Designing a small binder for a staphylococcal UPF0302 protein

The binder covers a mostly helical surface on a UPF0302 domain-containing protein from Staphylococcus, where aromatic and aliphatic side chains lie among polar and charged ones. It is a 73-residue minibinder.

Target sequence: MFEETLDYAKKSFIEYLLFRYPFKSRISVWILNYLKSDRDFLNHIHFVDQIVPGHPTLEMSISHSSQHAIRYTDNNVTLIDSNAIFNTILQNDCHVDIKIHFPNSKYRDQRLDHLLLYQLLNAHHDKGYLHDVYDIEISQSVKRYLIHYLKSQIDLTLMMNEKQQFQYFSKLLNTIQFKEYE

Starting binder: NRRRRRIKREVLRRAYNVFEEFLASDSNIDENSFPEWFLDLIDDNIDEFLEIEDDDDELDEFILDLIRAALEQ

The two are predicted to dock like this:
């Protein structure tokens, strides 16, 4: 099911974004092209549906969104100037979350939802990202697969005595099972 | 190579500022596709950029020359 690496999946998604959507600010197009150009950059970015407080976050808006065209936040520092943001991204190889603001807040992009799920399973097992599960659209067949997969991963973390990963996968499984009837 | 990555980042930073000035004077450029092919152009000319990496004026001039040459095609 996941034959591609996560960094290739992120590259492919960025290519899709640039083709599919017009951005409010030109700098977003430059940053996305920069980020997709190197595996090291791709490994340090994480797309989110929900902004995680305390994470360095780059927000990018699609045309006609009511949000700022671009915004970078790291702890108590907020940047809205295109040159300052670009310089910050170019100078840092540090982790950054990326939030895309679509014009309609209820709109779900299926390619994004798939990437969000892939990241939840295979990247940074950070509990802060688990809120993304609530709104991701998952088909019934994918949901059954995920439940089986997660139960196997939980058993493995128990055998390996990996307490943090056990807690992460257990919370992910519970969240997936809970969202079924909203 | 770390040095090649550094000069590529510096050139891209400079190109963004140069490109904005050029865009203001010429509306024929496809602003959505320019960064992608310019990244390729940097890779194709990386050795030349490395030779002049310490001279800001030469960097800016070479970036402009590359953009102009590419747009004439």
């Amino acid at each position: 099911m996941f034959e591609e690496t996560l960094d290739y999946a992120k590259k492919s998604f960025i290519e899709y974004l640039l083709f599919r959507y017009p951005f409010k600010s030109r700098i977003s197009v430059w940053i996305l092209n920069y980020l997709k150009s190197d595996r090291d950059f791709l490994n340090h970015i994480h797309f989110v549906d929900q902004i995680v407080p305390g994470h360095p976050t780059l927000e990018m808006s699609i045309s006609h969104s009511s949000q700022h065209a671009i915004r970078y936040t790291d702890n108590n520092v907020t940047l809205i100037d295109s040159n300052a943001i670009f310089n910050t991204i170019l100078q840092n190889d540090c982790h950054v979350d990326i939030k895309i603001h679509f014009p309609n807040s209820k709109y779900r992009d299926q390619r994004l939802d798939h990437l969000l799920l892939y990241q939840l399973l295979n990247a940074h097992h950070d509990k802060g990202y688990l809120h993304d599960v609530y709104d991701i659209e998952i088909s019934q067949s994918v949901k059954r697969y995920l439940i089986h997969y997660l139960k196997s991963q939980i058993d493995l973390t128990l055998m390996m005595n990996e307490k943090q990963q056990f807690q992460y996968f257990s919370k992910l499984l519970n969240t997936i099972q809970f969202k079924e009837y909203e | 190579n770390r040095r090649r990555r550094r000069i590529k980042r510096e050139v891209l930073r400079r190109a963004y500022n140069v490109f904005e000035e050029f865009l203001a004077s010429d509306s024929n450029i496809d602003e959505n596709s320019f960064p992608e092919w310019f990244l390729d152009l940097i890779d194709d000319n990386i050795d030349e950029f490395l030779e002049i990496e310490d001279d800001d004026d030469e960097l800016d001039e070479f970036i402009l020359d590359l953009i102009r040459a590419a747009l004439e095609q």

Every structure and binding outcome here is computed, and nothing has been measured. Each step makes swaps in the binder and compares the variant with the current lead, the best design so far.

Alanine 15 to arginine, with asparagine 32 to histidine: good idea or bad idea for binding? Prediction: bad idea; binding drops sharply. In the starting binder, Ala15 on the first helix rests against the target's Trp30, while Asn32, in a loop, grazes the target's Val29 and Asn33. The variant has no reliable bound structure. Arginine may be too bulky beside the tryptophan, though the histidine could also contribute.

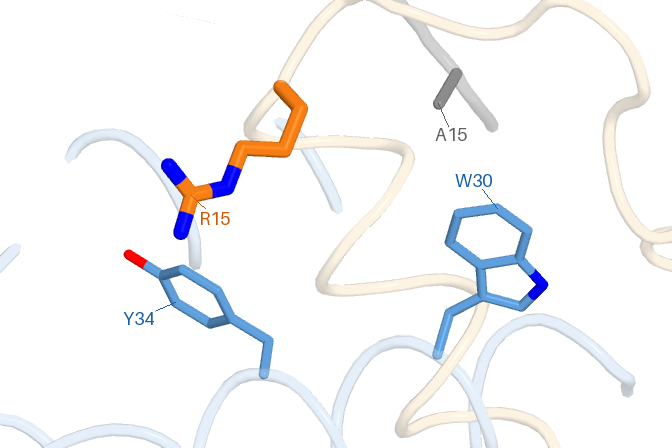
Alanine 15 to arginine, overlaid on the earlier pose near Trp30 and Tyr34, with the old side chain gray, the new one orange and target residues blue. Throughout, dashed lines are the polar contacts of just the one model drawn; the text goes by what most predictions agree on, which may be fewer bonds.

Are glutamate 36 to leucine and leucine 39 to lysine an improvement or a regression? Prediction: a large regression. On the binder's second helix, Glu36 forms a salt bridge with the target's Lys36, and Leu39 lies against the target's Asn33. The swaps remove a negative charge and add a positive one near that target lysine, which may explain why the variant finds no convincing placement.

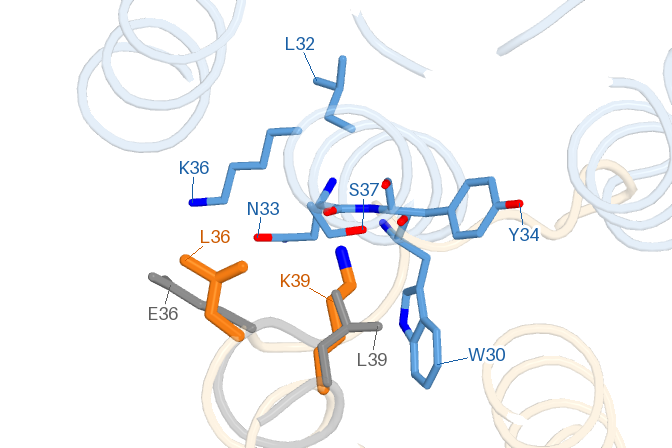
Glutamate 36 to leucine and leucine 39 to lysine, overlaid on the earlier pose near the target's Asn33 and Lys36.

Which tag fits tyrosine 16 to glutamine plus glutamate 31 to alanine: better, worse or tie? Prediction: worse. The binder's Tyr16 lies against the target's Ile27, Trp30 and Phe86, and its loop residue Glu31 pairs with the target's Arg26. The variant gives up both an aromatic ring and a charge, and its position on the target becomes uncertain. Either loss could matter.

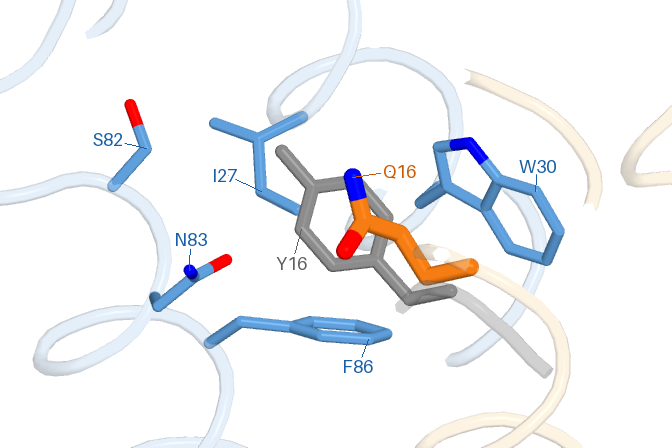
Tyrosine 16 to glutamine, with the target's Ile27, Trp30 and Phe86.

Is it a good idea to take arginine 9 to lysine and asparagine 32 to glutamine? Prediction: good idea; affinity rises. Arg9, on the binder's first helix, contacts the target's Tyr34, Phe41 and Asp93. Lysine instead settles against the target's Leu90 and hydrogen-bonds to its backbone. Gln32, one carbon longer than asparagine, hydrogen-bonds to the backbone of the target's Leu18 and Tyr21.

These new bonds may outweigh the lost contacts, which include the salt bridges from the binder's Arg5 to the target's Asp38 and Asp40. Neither swap can take sole credit, and both enter the current lead.

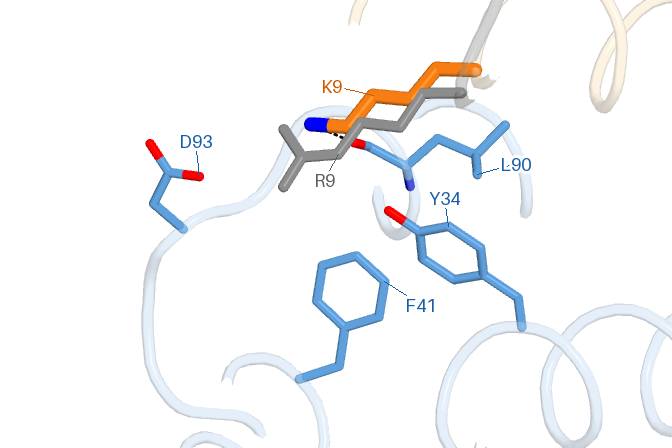
Arginine 9 to lysine, with the target's Tyr34, Phe41, Leu90 and Asp93.

Do leucine 12 to isoleucine and glutamate 31 to alanine improve on the current lead or fall behind it? Prediction: they fall behind. The binder's Leu12, on the first helix, fits against the target's Trp30, Tyr34 and Phe86; isoleucine, which branches closer to the backbone, misses Trp30. Ala31 still touches the target's Arg26 but cannot form the salt bridge. Both shape and charge plausibly contribute.

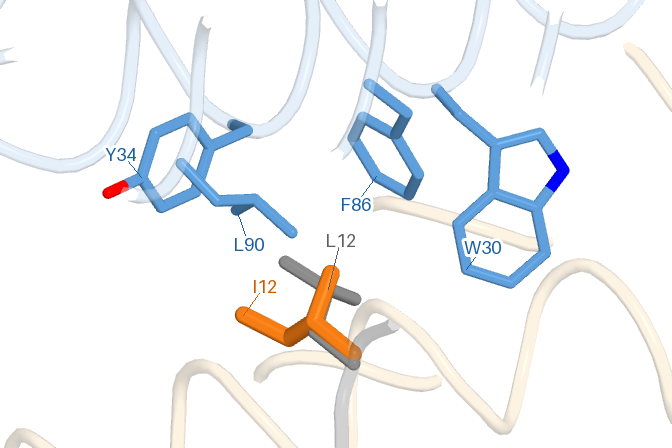
Leucine 12 to isoleucine, with the target's Trp30, Tyr34 and Phe86.

Better, worse or tie for tyrosine 16 to glutamate with glutamate 20 to leucine? Prediction: much worse. No dependable complex emerges. The first swap puts a charge where the binder's ring meets the target's hydrophobic Ile27, Trp30 and Phe86. The second, a helical turn away, removes a salt bridge to the target's Arg26. Both look like poor chemical matches.

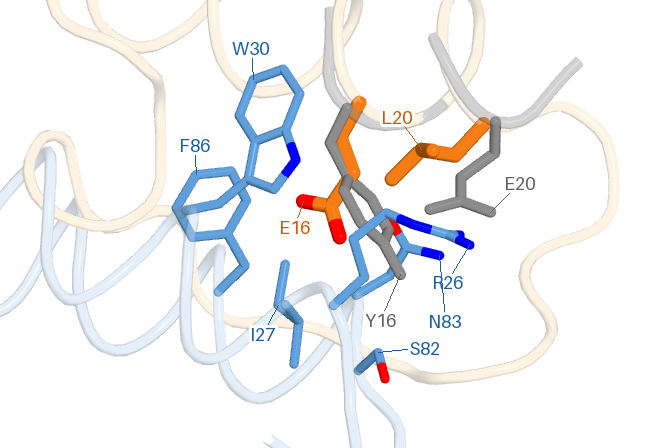
Tyrosine 16 to glutamate and glutamate 20 to leucine, overlaid on the earlier pose near the target's Arg26, Trp30 and Phe86.

How about tyrosine 16 to methionine and glutamine 32 to asparagine: good idea or bad? Prediction: bad idea; binding falls steeply. Again the binder cannot be placed with confidence. Methionine is hydrophobic but lacks tyrosine's flat face, and the shorter asparagine may not reach the target backbone at Leu18 and Tyr21. Since that reversal comes along, methionine's own effect remains unclear.

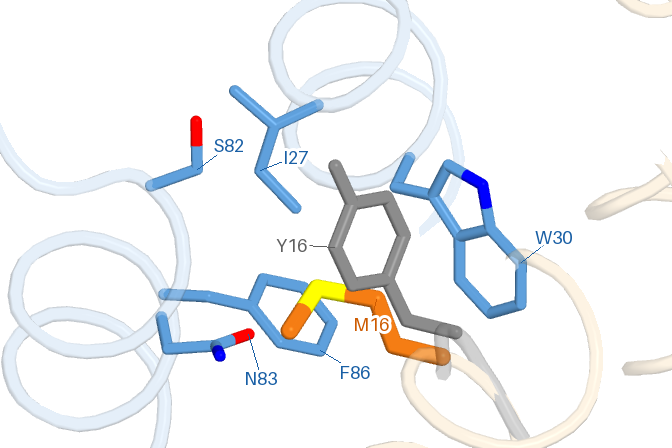
Tyrosine 16 to methionine, with the target's Ile27, Trp30 and Phe86.

Is alanine 15 to glycine, together with leucine 23 to tyrosine, an improvement or a regression? Prediction: a large improvement. On the binder's first helix, Gly15 only brushes the target's Trp30, and Tyr23 gives up leucine's contact with the target's Arg26 without making a lasting one of its own. Elsewhere, the binder's Arg5 regains its salt bridges to Asp38 and Asp40, and its Lys9 meets the target's Tyr34.

The local contacts do not explain the gain. Glycine usually destabilizes a helix, but removing the methyl group might let this one sit differently over the tryptophan. Both swaps join the current lead.

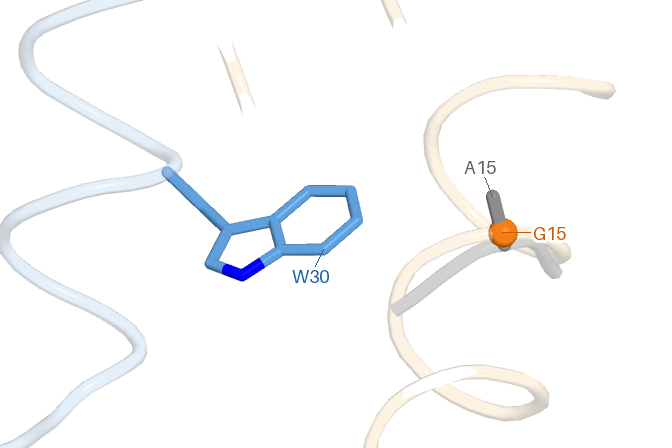
Alanine 15 to glycine, beside the target's Trp30.

How would you tag tyrosine 16 to glutamine with isoleucine 67 to valine? Prediction: far worse. The variant lacks a trustworthy bound arrangement. Ile67, on the binder's third helix, has no stable target contact, so suspicion falls on the ring lost from beside the target's Trp30 and Phe86. Valine could still affect the binder's own fold.

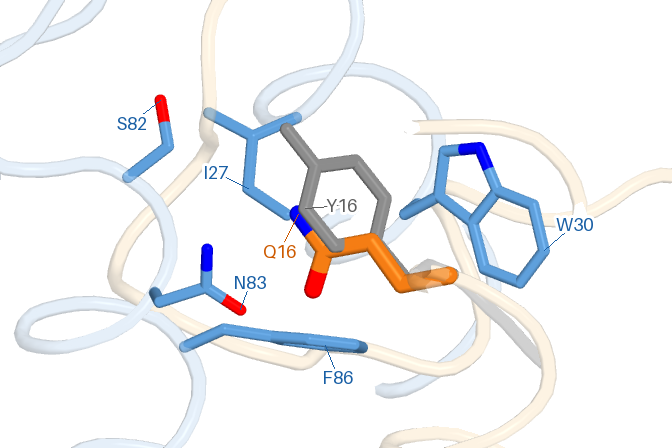
Tyrosine 16 to glutamine, overlaid on the earlier pose near the target's Ile27, Trp30 and Phe86.

Phenylalanine 38 to leucine and leucine 39 to isoleucine: good or bad for binding? Prediction: bad; binding drops. These neighbors on the binder's second helix keep their target partners, Trp30 and Asn33 respectively. However, the binder's Pro35 loses touch with the target's Val29, and a new hydrogen bond from the binder's Lys8 to the target's Ser37 apparently does not compensate. The replacements may simply fit less snugly.

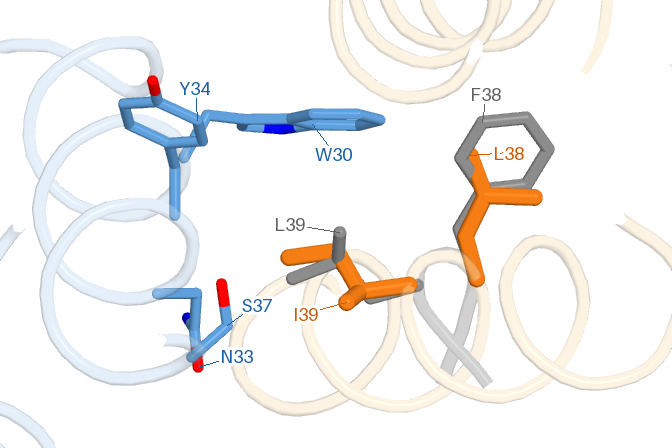
Phenylalanine 38 to leucine and leucine 39 to isoleucine, with the target's Trp30 and Asn33.

Would tyrosine 16 to glutamine and asparagine 17 to leucine be an advance or a setback? Prediction: a large setback. The binder's Gln16 still reaches the target's Ile27, Trp30 and Phe86, but a polar amide probably complements them less well than a ring. Next door, leucine cannot make Asn17's hydrogen bond to the target's Asn83.

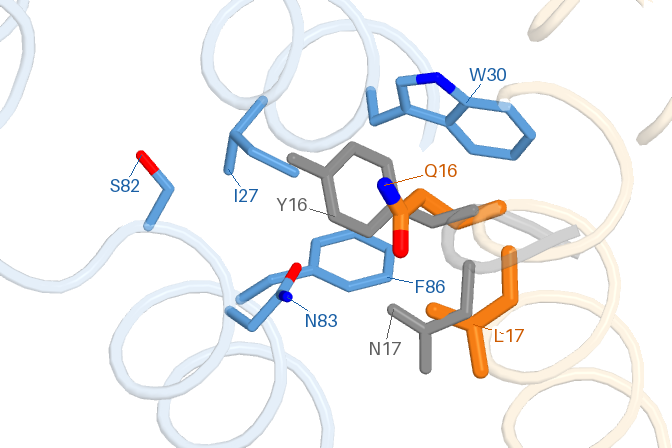
Tyrosine 16 to glutamine and asparagine 17 to leucine, with the target's Trp30, Asn83 and Phe86.

Are asparagine 1 to serine and arginine 6 to glutamate better, worse or a tie? Prediction: a tie. These positions, at the binder's tip and early in its first helix, make no sustained target contact before or after, which may be why even a charge reversal is tolerated. The binder's Lys9 slips off the target's Tyr34 at little apparent cost. The current lead stays unchanged.

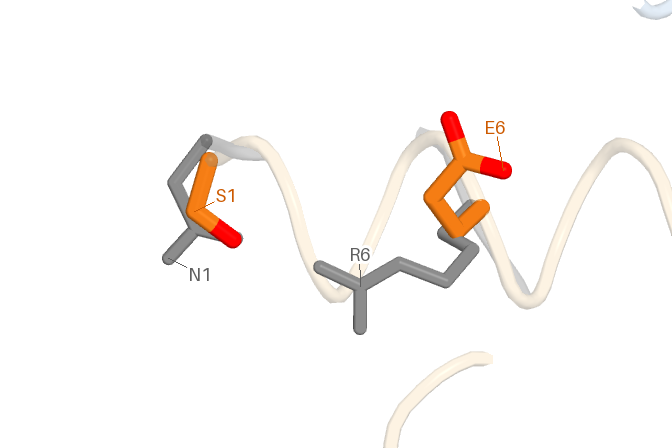
Asparagine 1 to serine and arginine 6 to glutamate, with no target residue close enough to draw.

Is lysine 8 to arginine with tyrosine 16 to glutamine a good idea? Prediction: bad idea; binding drops heavily. No clear binding position survives. Lys8, on the binder's first helix, has no consistent target partner, and arginine preserves its charge. The likelier cause is again the ring missing from the target's hydrophobic patch.

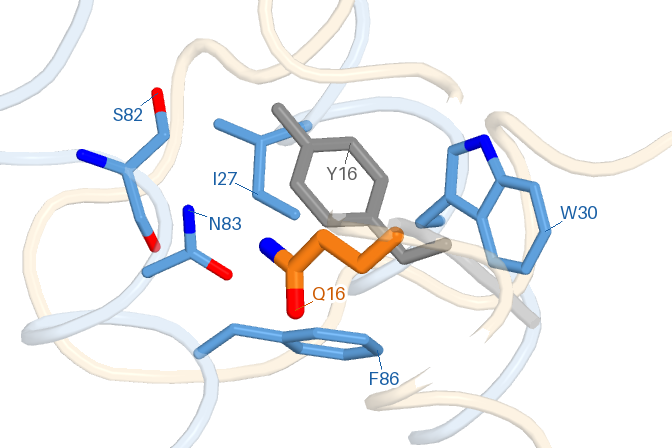
Tyrosine 16 to glutamine, laid onto the earlier pose beside the target's Ile27, Trp30 and Phe86.

Improvement or regression: tyrosine 16 to glutamine plus leucine 41 to alanine? Prediction: a regression. Position 41, on the binder's second helix, stays off the target with either side chain, while Gln16 keeps tyrosine's partners. The contacts alone do not account for the decline, but it fits the idea that touching this patch matters less than matching its chemistry.

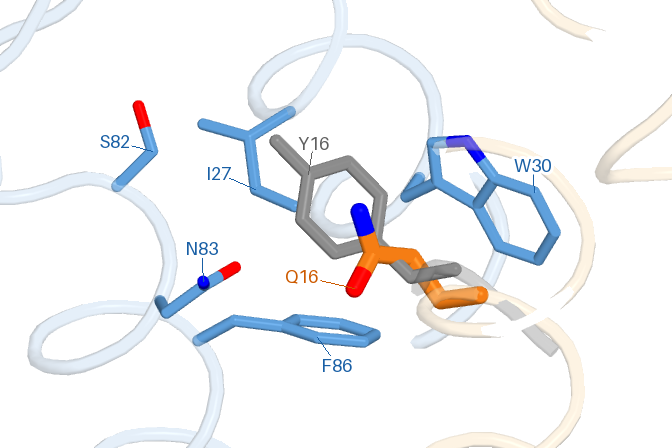
Tyrosine 16 to glutamine, among the target's Ile27, Trp30, Asn83 and Phe86.

What tag does arginine 5 to histidine with glutamate 20 to leucine earn? Prediction: worse. The binder's His5, shorter and mostly uncharged, leans on the target's Phe41 instead of pairing with Asp38 and Asp40. Its Leu20 only skims the target's Arg26, where glutamate forms a salt bridge. The new nonpolar contacts seem a poor exchange for those charge pairs.

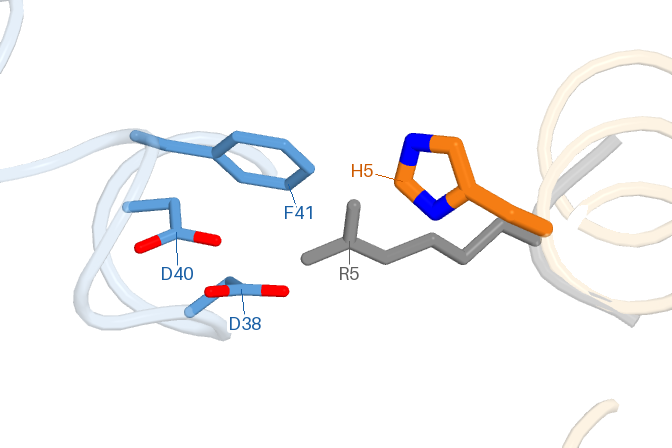
Arginine 5 to histidine, with the target's Asp38, Asp40 and Phe41.

The best design overall carries arginine 9 to lysine, alanine 15 to glycine, leucine 23 to tyrosine and asparagine 32 to glutamine. It is predicted to bind far better than the start, with a confidently modelled interface.

Final binder: NRRRRRIKKEVLRRGYNVFEEFYASDSNIDEQSFPEWFLDLIDDNIDEFLEIEDDDDELDEFILDLIRAALEQ

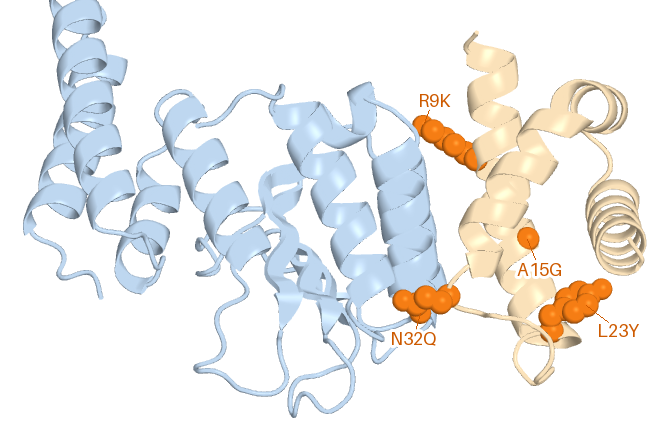
The whole final complex, with the target pale blue, the binder pale orange and side chains that differ from the start as orange spheres.

So what does this target want? The predictions favor hydrophobic cover around its Trp30, supplied by the binder's Leu12, Tyr16, Phe19, Phe34, Pro35 and Phe38, with very little bulk at position 15. Tyr16 has the strongest case: every variant replacing it fares worse, although each carries a second swap.

Around that center, they favor complementary charges: binder Glu20 and Glu31 for the target's Arg26, Glu36 for its Lys36, Arg5 for its Asp38 and Asp40, and Lys9 for its Asp93. Hydrogen bonds complete the rim, from binder Gln32 and Lys9 to the target backbone and from binder Asn17 to the target's Asn83. The predictions argue against losing the ring at binder position 16, crowding Trp30, trading charge pairs for nonpolar side chains, or assuming that similar hydrophobic residues are interchangeable at positions 12, 38 and 39.